Side-chain changes in a minibinder against SarZ

The target was the HTH-type transcriptional regulator SarZ: MTKTSDKVLCLENQLCFPLYACAKEVVRKYRKPLEELNLTYTQYIVMMALWQAGDLTEGEIGKCVHLDSGTLAPLLKRLEKQGMITRGRSEKDERKLVIKLTDEGQALKEKAKKVPAQMKGCLNLSDEEKTQLKKLLDKAMQGIGEE

The starting design was a 90-residue minibinder: SAIDAARAFFARESAGRPSVLLFFLILLRRLRREGLPVTEESARRIYRELLREYASAAYWYGGASMPRYVREEYFEMFLRRLRYLRRRAR

Computed backbone of the complex, before any changes:
């Protein structure tokens, strides 16, 4: 009984810890490339969602980037203060907060195109291994996303 | 509108998968911008356009771009949900 508990409490046997550590290190490596854009990593993924999908409600952004409203609202307020976005109520439904890129926010996309090259080699994996990792993360996310 | 209603449905049917939701919203935005109906034929047209755009703009990002089979899976998910949505509308 006790010995079985000891085996399950071994850090080297955990899958979740390497996942956490990898994610943390990847985000840390984004710091320097994103400094030139005056963005945190989380702000950067929000901006990418807006660049790709256009105007989004706060709720849609939260789902797209997996952030709750308590974390997302202050982040969006800071992006607005930086002049990257505007926040306004939907004309169709005043309960919904609609996020739009400013001209400056849209223009930042061109500078951001350099970030992928700056992150080259971040993961020391072959293209095939990265492909398989993406597939496995998508599969795992299905299970984690269930409530 | 028909696209607004579809947007809400697809948001629910992404099952908490951020990449899937974003992919669905991109498709629906393109359909709206091109004035196309939310149909399988129009969706396939938009998807083929997106594939060409992705291929022409493929850059290393952390050493890789999104694999084609992942985009095909997401698109098949979109089509299955679209077929369900259209059956309910009859």
């Amino acid at each position: 009984m006790t010995k079985t508990s000891d085996k399950v409490l071994c850090l080297e046997n955990q899958l979740c810890f390497p996942l956490y550590a990898c994610a943390k290190e990847v985000v840390r490596k984004y710091r320097k490339p994103l400094e030139e854009l005056n963005l945190t990593y989380t702000q950067y993924i929000v901006m990418m969602a807006l660049w790709q999908a256009g105007d989004l409600t706060e709720g849609e952004i939260g789902k797209c980037v997996h952030l709750d409203s308590g974390t997302l609202a202050p982040l969006l307020k800071r992006l607005e203060k930086q002049g990257m976005i505007t926040r306004g109520r939907s004309e169709k439904d005043e309960r919904k907060l609609v996020i739009k890129l400013t001209d400056e926010g849209q223009a930042l996309k061109e500078k951001a195109k350099k970030v992928p090259a700056q992150m080259k080699g971040c993961l020391n994996l072959s293209d095939e291994e990265k492909t398989q990792l993406k597939k496995l993360l998508d599969k795992a996310m299905q299970g984690i996303g269930e409530e | 509108s028909a696209i607004d209603a579809a947007r809400a449905f697809f948001a629910r049917e992404s099952a908490g998968r951020p990449s899937v939701l974003l992919f669905f919203l991109i498709l629906l935005r393109r359909l709206r911008r091109e004035g196309l109906p939310v149909t399988e034929e129009s969706a396939r047209r938009i998807y083929r356009e997106l594939l060409r755009e992705y291929a022409s703009a493929a850059y290393w990002y952390g050493g890789a771009s999104m694999p084609r089979y992942v985009r095909e899976e997401y698109f098949e998910m979109f089509l299955r949900r679209l077929r369900y949505l259209r059956r309910r509308a009859r």

In the starting model, the binder's second helix lay against target residues A49, Q52, A53, K63, C64 and H66. Its first helix formed salt bridges with the target's E60 and K92, while its fourth helix and the preceding loop reached P116 and the stretch from K130 to D138. All structures were computed rather than measured, so every effect on binding is a prediction. Each step made one substitution in the binder and was compared with the running best.

Owing to Y69L, the first step, the complex was predicted to stay about as stable as before. The tyrosine, on the fourth helix, had rested against the target's T131 and K135. Leucine found no steady partner, and binder P18 lost touch with target H66. These contacts apparently contributed little, and the starting design remained the running best.

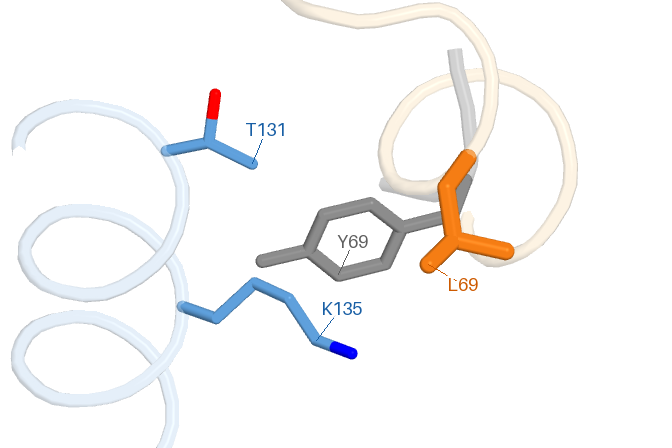
Y69L beside target T131 and K135, with the old side chain gray, the new one orange and target residues blue. These views use one predicted model apiece and draw its polar contacts as dashes; the text goes by what most predictions agree on, which may be fewer bonds.

With W60Y present, the binder's hold was expected to loosen. This loop tryptophan had only grazed the target's P116, and the tyrosine variant could not be placed with confidence. So faint a contact did not explain the loss, although the larger ring may have supported the loop's shape. Tryptophan stayed.

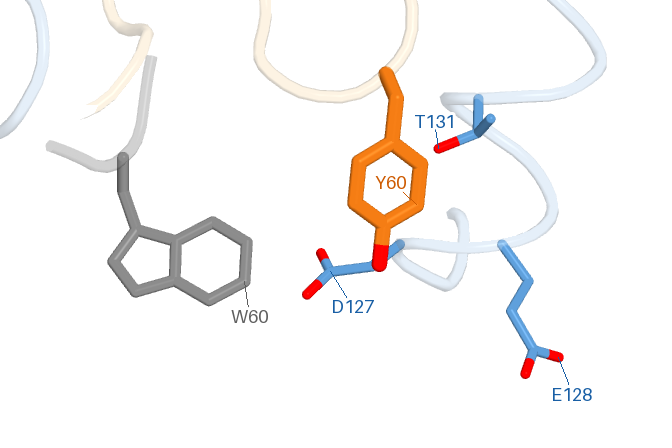
W60Y laid onto the earlier design's pose, with target D127, E128 and T131.

When L21E was applied, modelled binding weakened sharply. On the second helix, leucine had leaned on the target's K63 and C64, whereas the glutamate variant had no reliable binding position. A carboxylate is costly to shield from water, and the target's nearby E60 may have repelled it. The substitution was dropped.

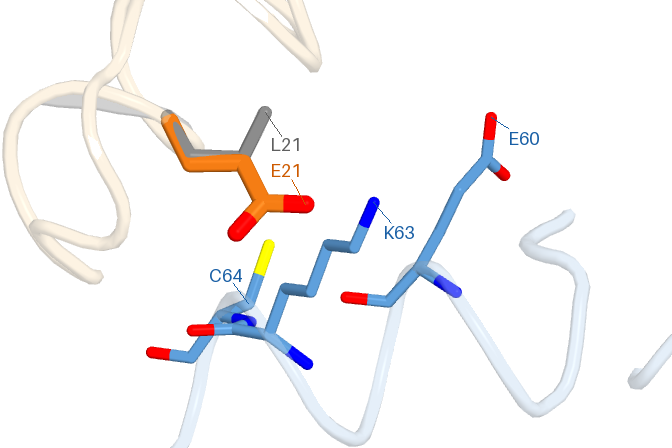
L21E laid onto the earlier design's pose, with target E60, K63 and C64.

The interaction made by the R17N variant gained predicted strength over the running best. In the loop before the second helix, arginine had lain against the target's Q142. Asparagine instead hydrogen-bonded to D138 and touched M141. Binder residues P18, V70 and Y74 also gained packing against target M141, K134 and D138, respectively, suggesting that a shorter, uncharged side chain let this region settle closer. R17N was carried forward.

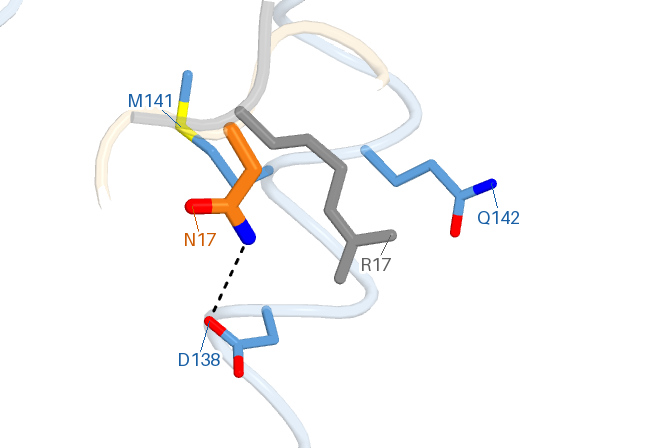
R17N with target D138, M141 and Q142.

P18L seemed to diminish predicted affinity severely. Proline, at the start of the second helix, had nestled among the target's C64, H66 and M141. With leucine, no dependable arrangement emerged, perhaps because the longer, branched side chain did not fit that space. It was not kept.

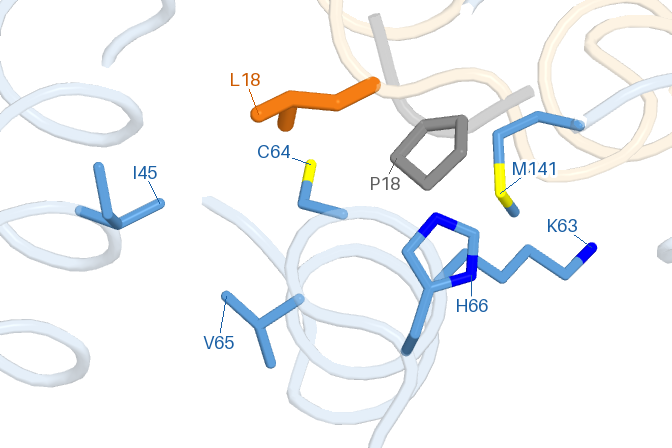
P18L with target residues including C64, H66 and M141.

Due to R29N, the modelled interaction was reinforced. This arginine on the second helix had hydrogen-bonded to the backbone of target Q52 and lain across A53 and G54. Asparagine bonded to the backbone of A53 and D55, and binder L25 came to rest on target L56 and E60, although binder V70 lost contact with target K134. A short amide plausibly suited the target's exposed backbone while allowing a closer approach. R29N joined the running best.

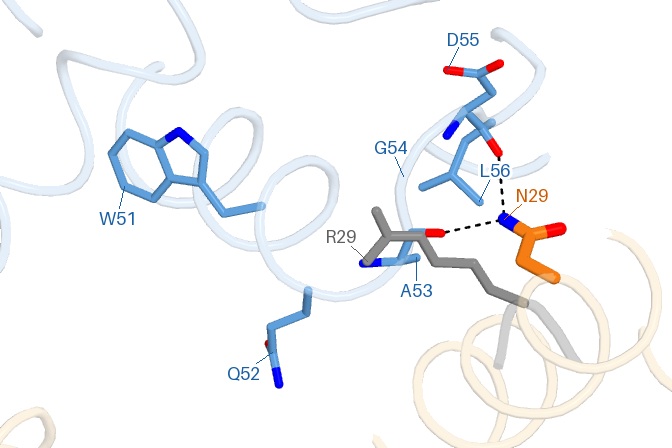
R29N with target residues W51 to L56.

Owing to L21A, the complex was expected to remain roughly as stable as the running best. Alanine kept the contact with target K63 but no longer reached C64, while binder A11 also met K63. Taken with L21E, this suggested that avoiding negative charge mattered more here than bulk. Leucine was retained.

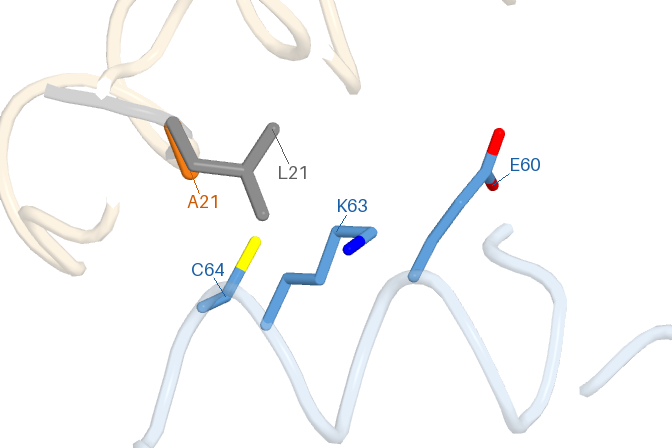
L21A with target E60, K63 and C64.

With E73L in place, the binder's predicted grip was about the same. The glutamate, on the fourth helix, had merely brushed the target's K135, and leucine made no lasting contact. The charge therefore seemed to add little to binding. The running best was unchanged.

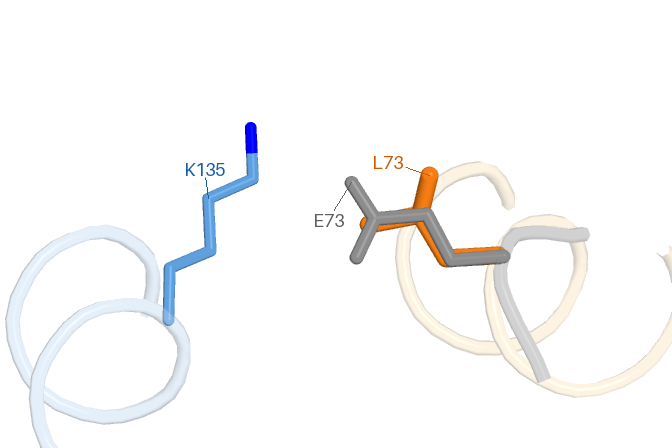
E73L with target K135.

When L22D was applied, predicted binding fell steeply. Leucine, on the second helix, had packed against the target's A49 and C64, and the aspartate variant gave no trustworthy model of the complex. Those small, largely nonpolar residues probably offered nothing to repay stripping water from a charged group. Leucine stayed.

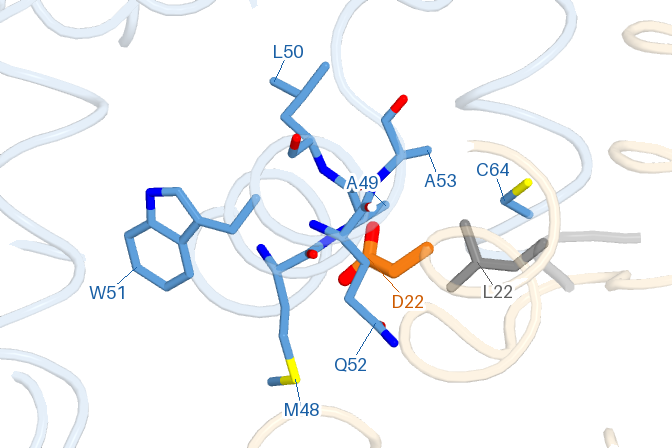
L22D laid onto the earlier design's pose, with target residues including A49, Q52 and C64.

The interaction made by the Y74R variant lost computed strength against the running best. From the fourth helix, tyrosine had hydrogen-bonded to the target's K134 and D138 and packed against the latter. Arginine formed a salt bridge with D138 but put positive charge beside K134, which also lost its hydrogen bond to binder S19. Binder N29 gained packing on target A53. A neutral hydroxyl, able to donate and accept hydrogen bonds, seemed better suited to the oppositely charged pair, and tyrosine was kept.

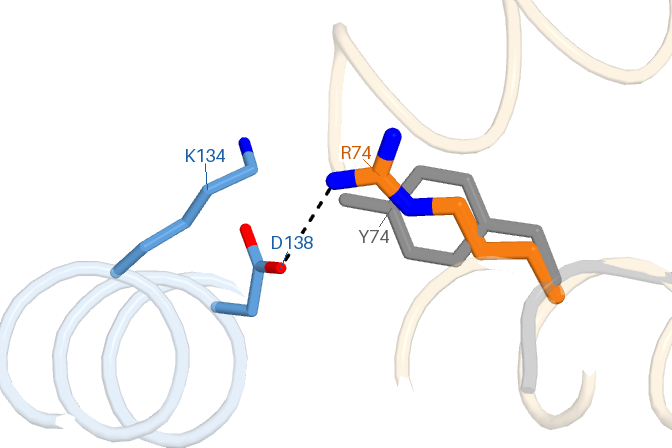
Y74R with target K134 and D138.

I26N appeared to reduce predicted affinity greatly. Isoleucine, on the second helix, had sat against the target's Q52 and A53. Asparagine still touched A53 and bonded to the Q52 backbone, but the binder shifted. Binder Y54 and N29 gained contacts with target Q52 and A53, while N17 lost its bond to target D138 and Y69 left T131 and K135. The new polar contacts apparently could not replace a hydrophobic fit, and I26N was set aside.

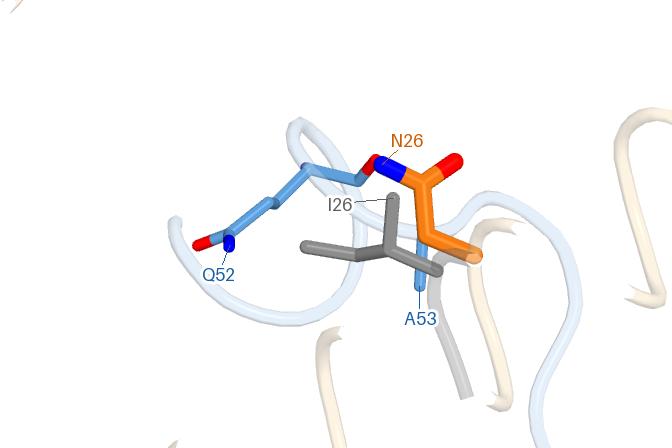
I26N with target Q52 and A53.

Due to P18G, the interaction was predicted to strengthen. Proline's packing against target C64, H66 and M141 gave way to a hydrogen bond between the glycine backbone and H66. Glycine has a backbone NH that proline lacks, and it takes up less room. Either could have helped, and limited room would also account for the P18L result. P18G was carried forward.

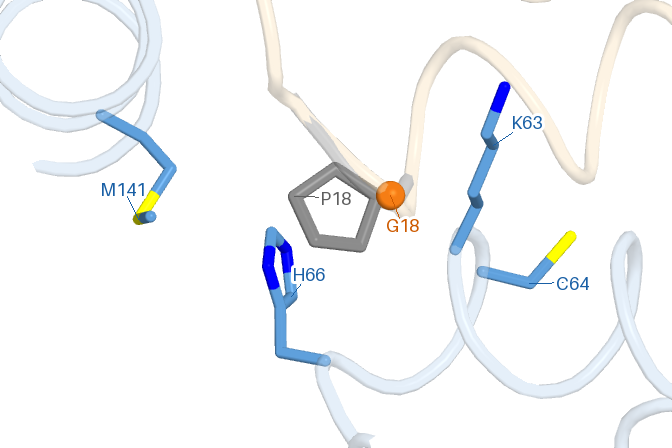
P18G with target K63, C64, H66 and M141.

Owing to L22N, the modelled complex weakened greatly. Asparagine kept contact with target C64 and hydrogen-bonded to Q52, but lost the packing on A49. The binder moved, and its Y61 parted from target L123. Since the neutral amide fared badly as aspartate had, this position probably needed leucine's nonpolar bulk, which was retained.

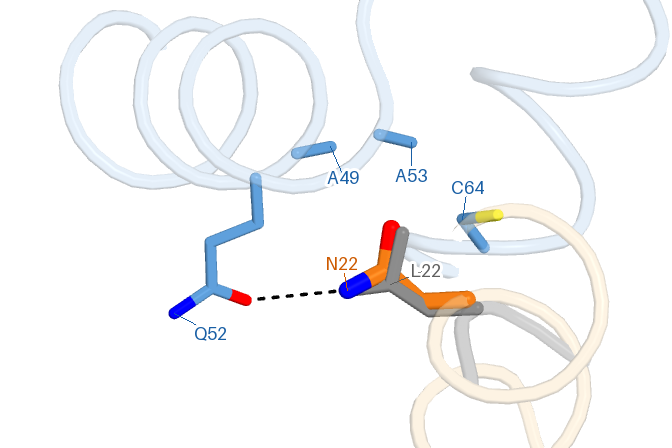
L22N with target A49, Q52, A53 and C64.

With N17V present, the binder's hold was expected to change little. Valine gave up the hydrogen bond to target D138 but packed against D138, M141 and Q142, while binder Y61 lost contact with target L123. The earlier gain at position 17 may thus have come from a compact, uncharged side chain more than from one particular bond. Asparagine stayed.

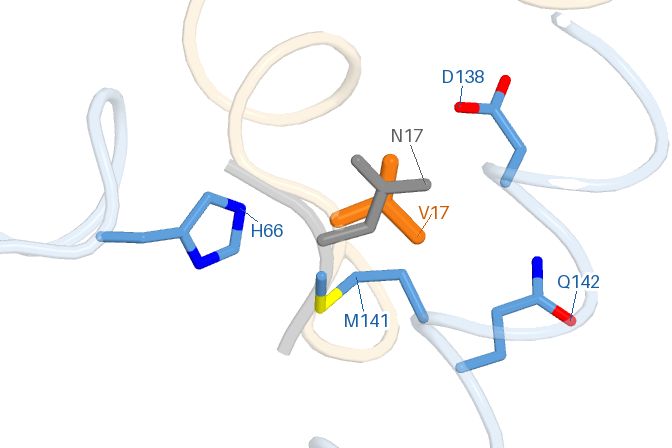
N17V with target H66, D138, M141 and Q142.

When Y61S was applied, predicted binding persisted at about the same strength. The loop tyrosine had by then been resting on the target's L123, whereas serine only skimmed K130 and T131. Binder S65 gained a hydrogen bond to target T131, and binder M66 met K134, so the loop may have compensated by rearranging. The substitution was not adopted.

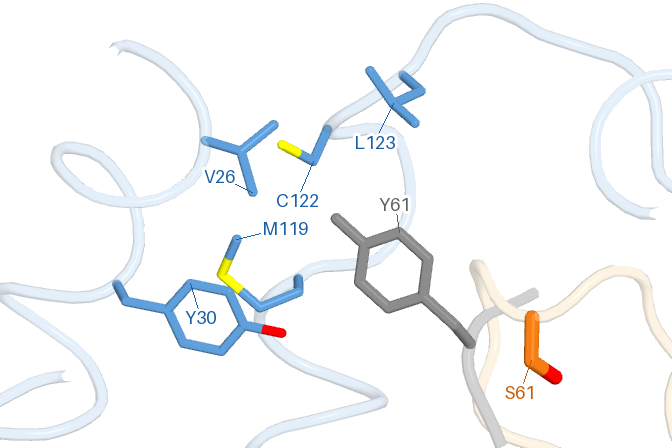
Y61S with target residues including Y30, M119 and L123.

The interaction made by the Y59W variant roughly kept the predicted strength of the running best. Tyrosine, in the same loop, had packed against the target's P116. Tryptophan hardly reached it, and binder Y61 lost contact with target L123. The larger ring brought no evident benefit, so tyrosine remained.

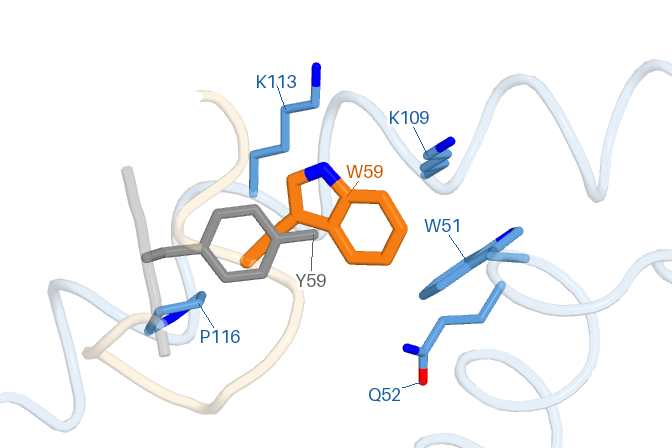
Y59W with the old binder laid onto the new pose, showing target residues including K113 and P116.

The best design overall carried R17N, R29N and P18G. It had a confidently modelled interface and was predicted to bind far better than the start: SAIDAARAFFARESAGNGSVLLFFLILLNRLRREGLPVTEESARRIYRELLREYASAAYWYGGASMPRYVREEYFEMFLRRLRYLRRRAR

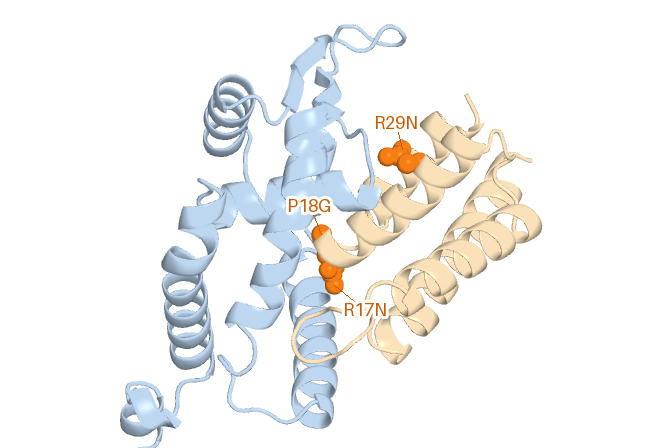
The final complex, with the target pale blue, the binder pale orange and side chains that differ from the start as orange spheres.

The predictions favored an interface built on the binder's second helix, with hydrophobic L22 against target A49 and C64, and I26 against Q52 and A53. Around that core they favored small, uncharged residues: asparagine or valine at 17 near target D138 and M141, glycine at 18 beside H66, and asparagine at 29 for the backbone of A53 and D55. Position 21 accepted leucine or alanine, tyrosine at 74 suited the target's K134 and D138, and tryptophan was preferred to tyrosine at 60. Positions 59, 61, 69 and 73 each tolerated the one replacement tried, while the salt bridges from binder D4 and R7 to target K92 and E60 went untested. The models argued against polar side chains at 22 and 26, negative charge at 21, bulk at 18 and positive charge at 74, even where such a change brought a new hydrogen bond or salt bridge.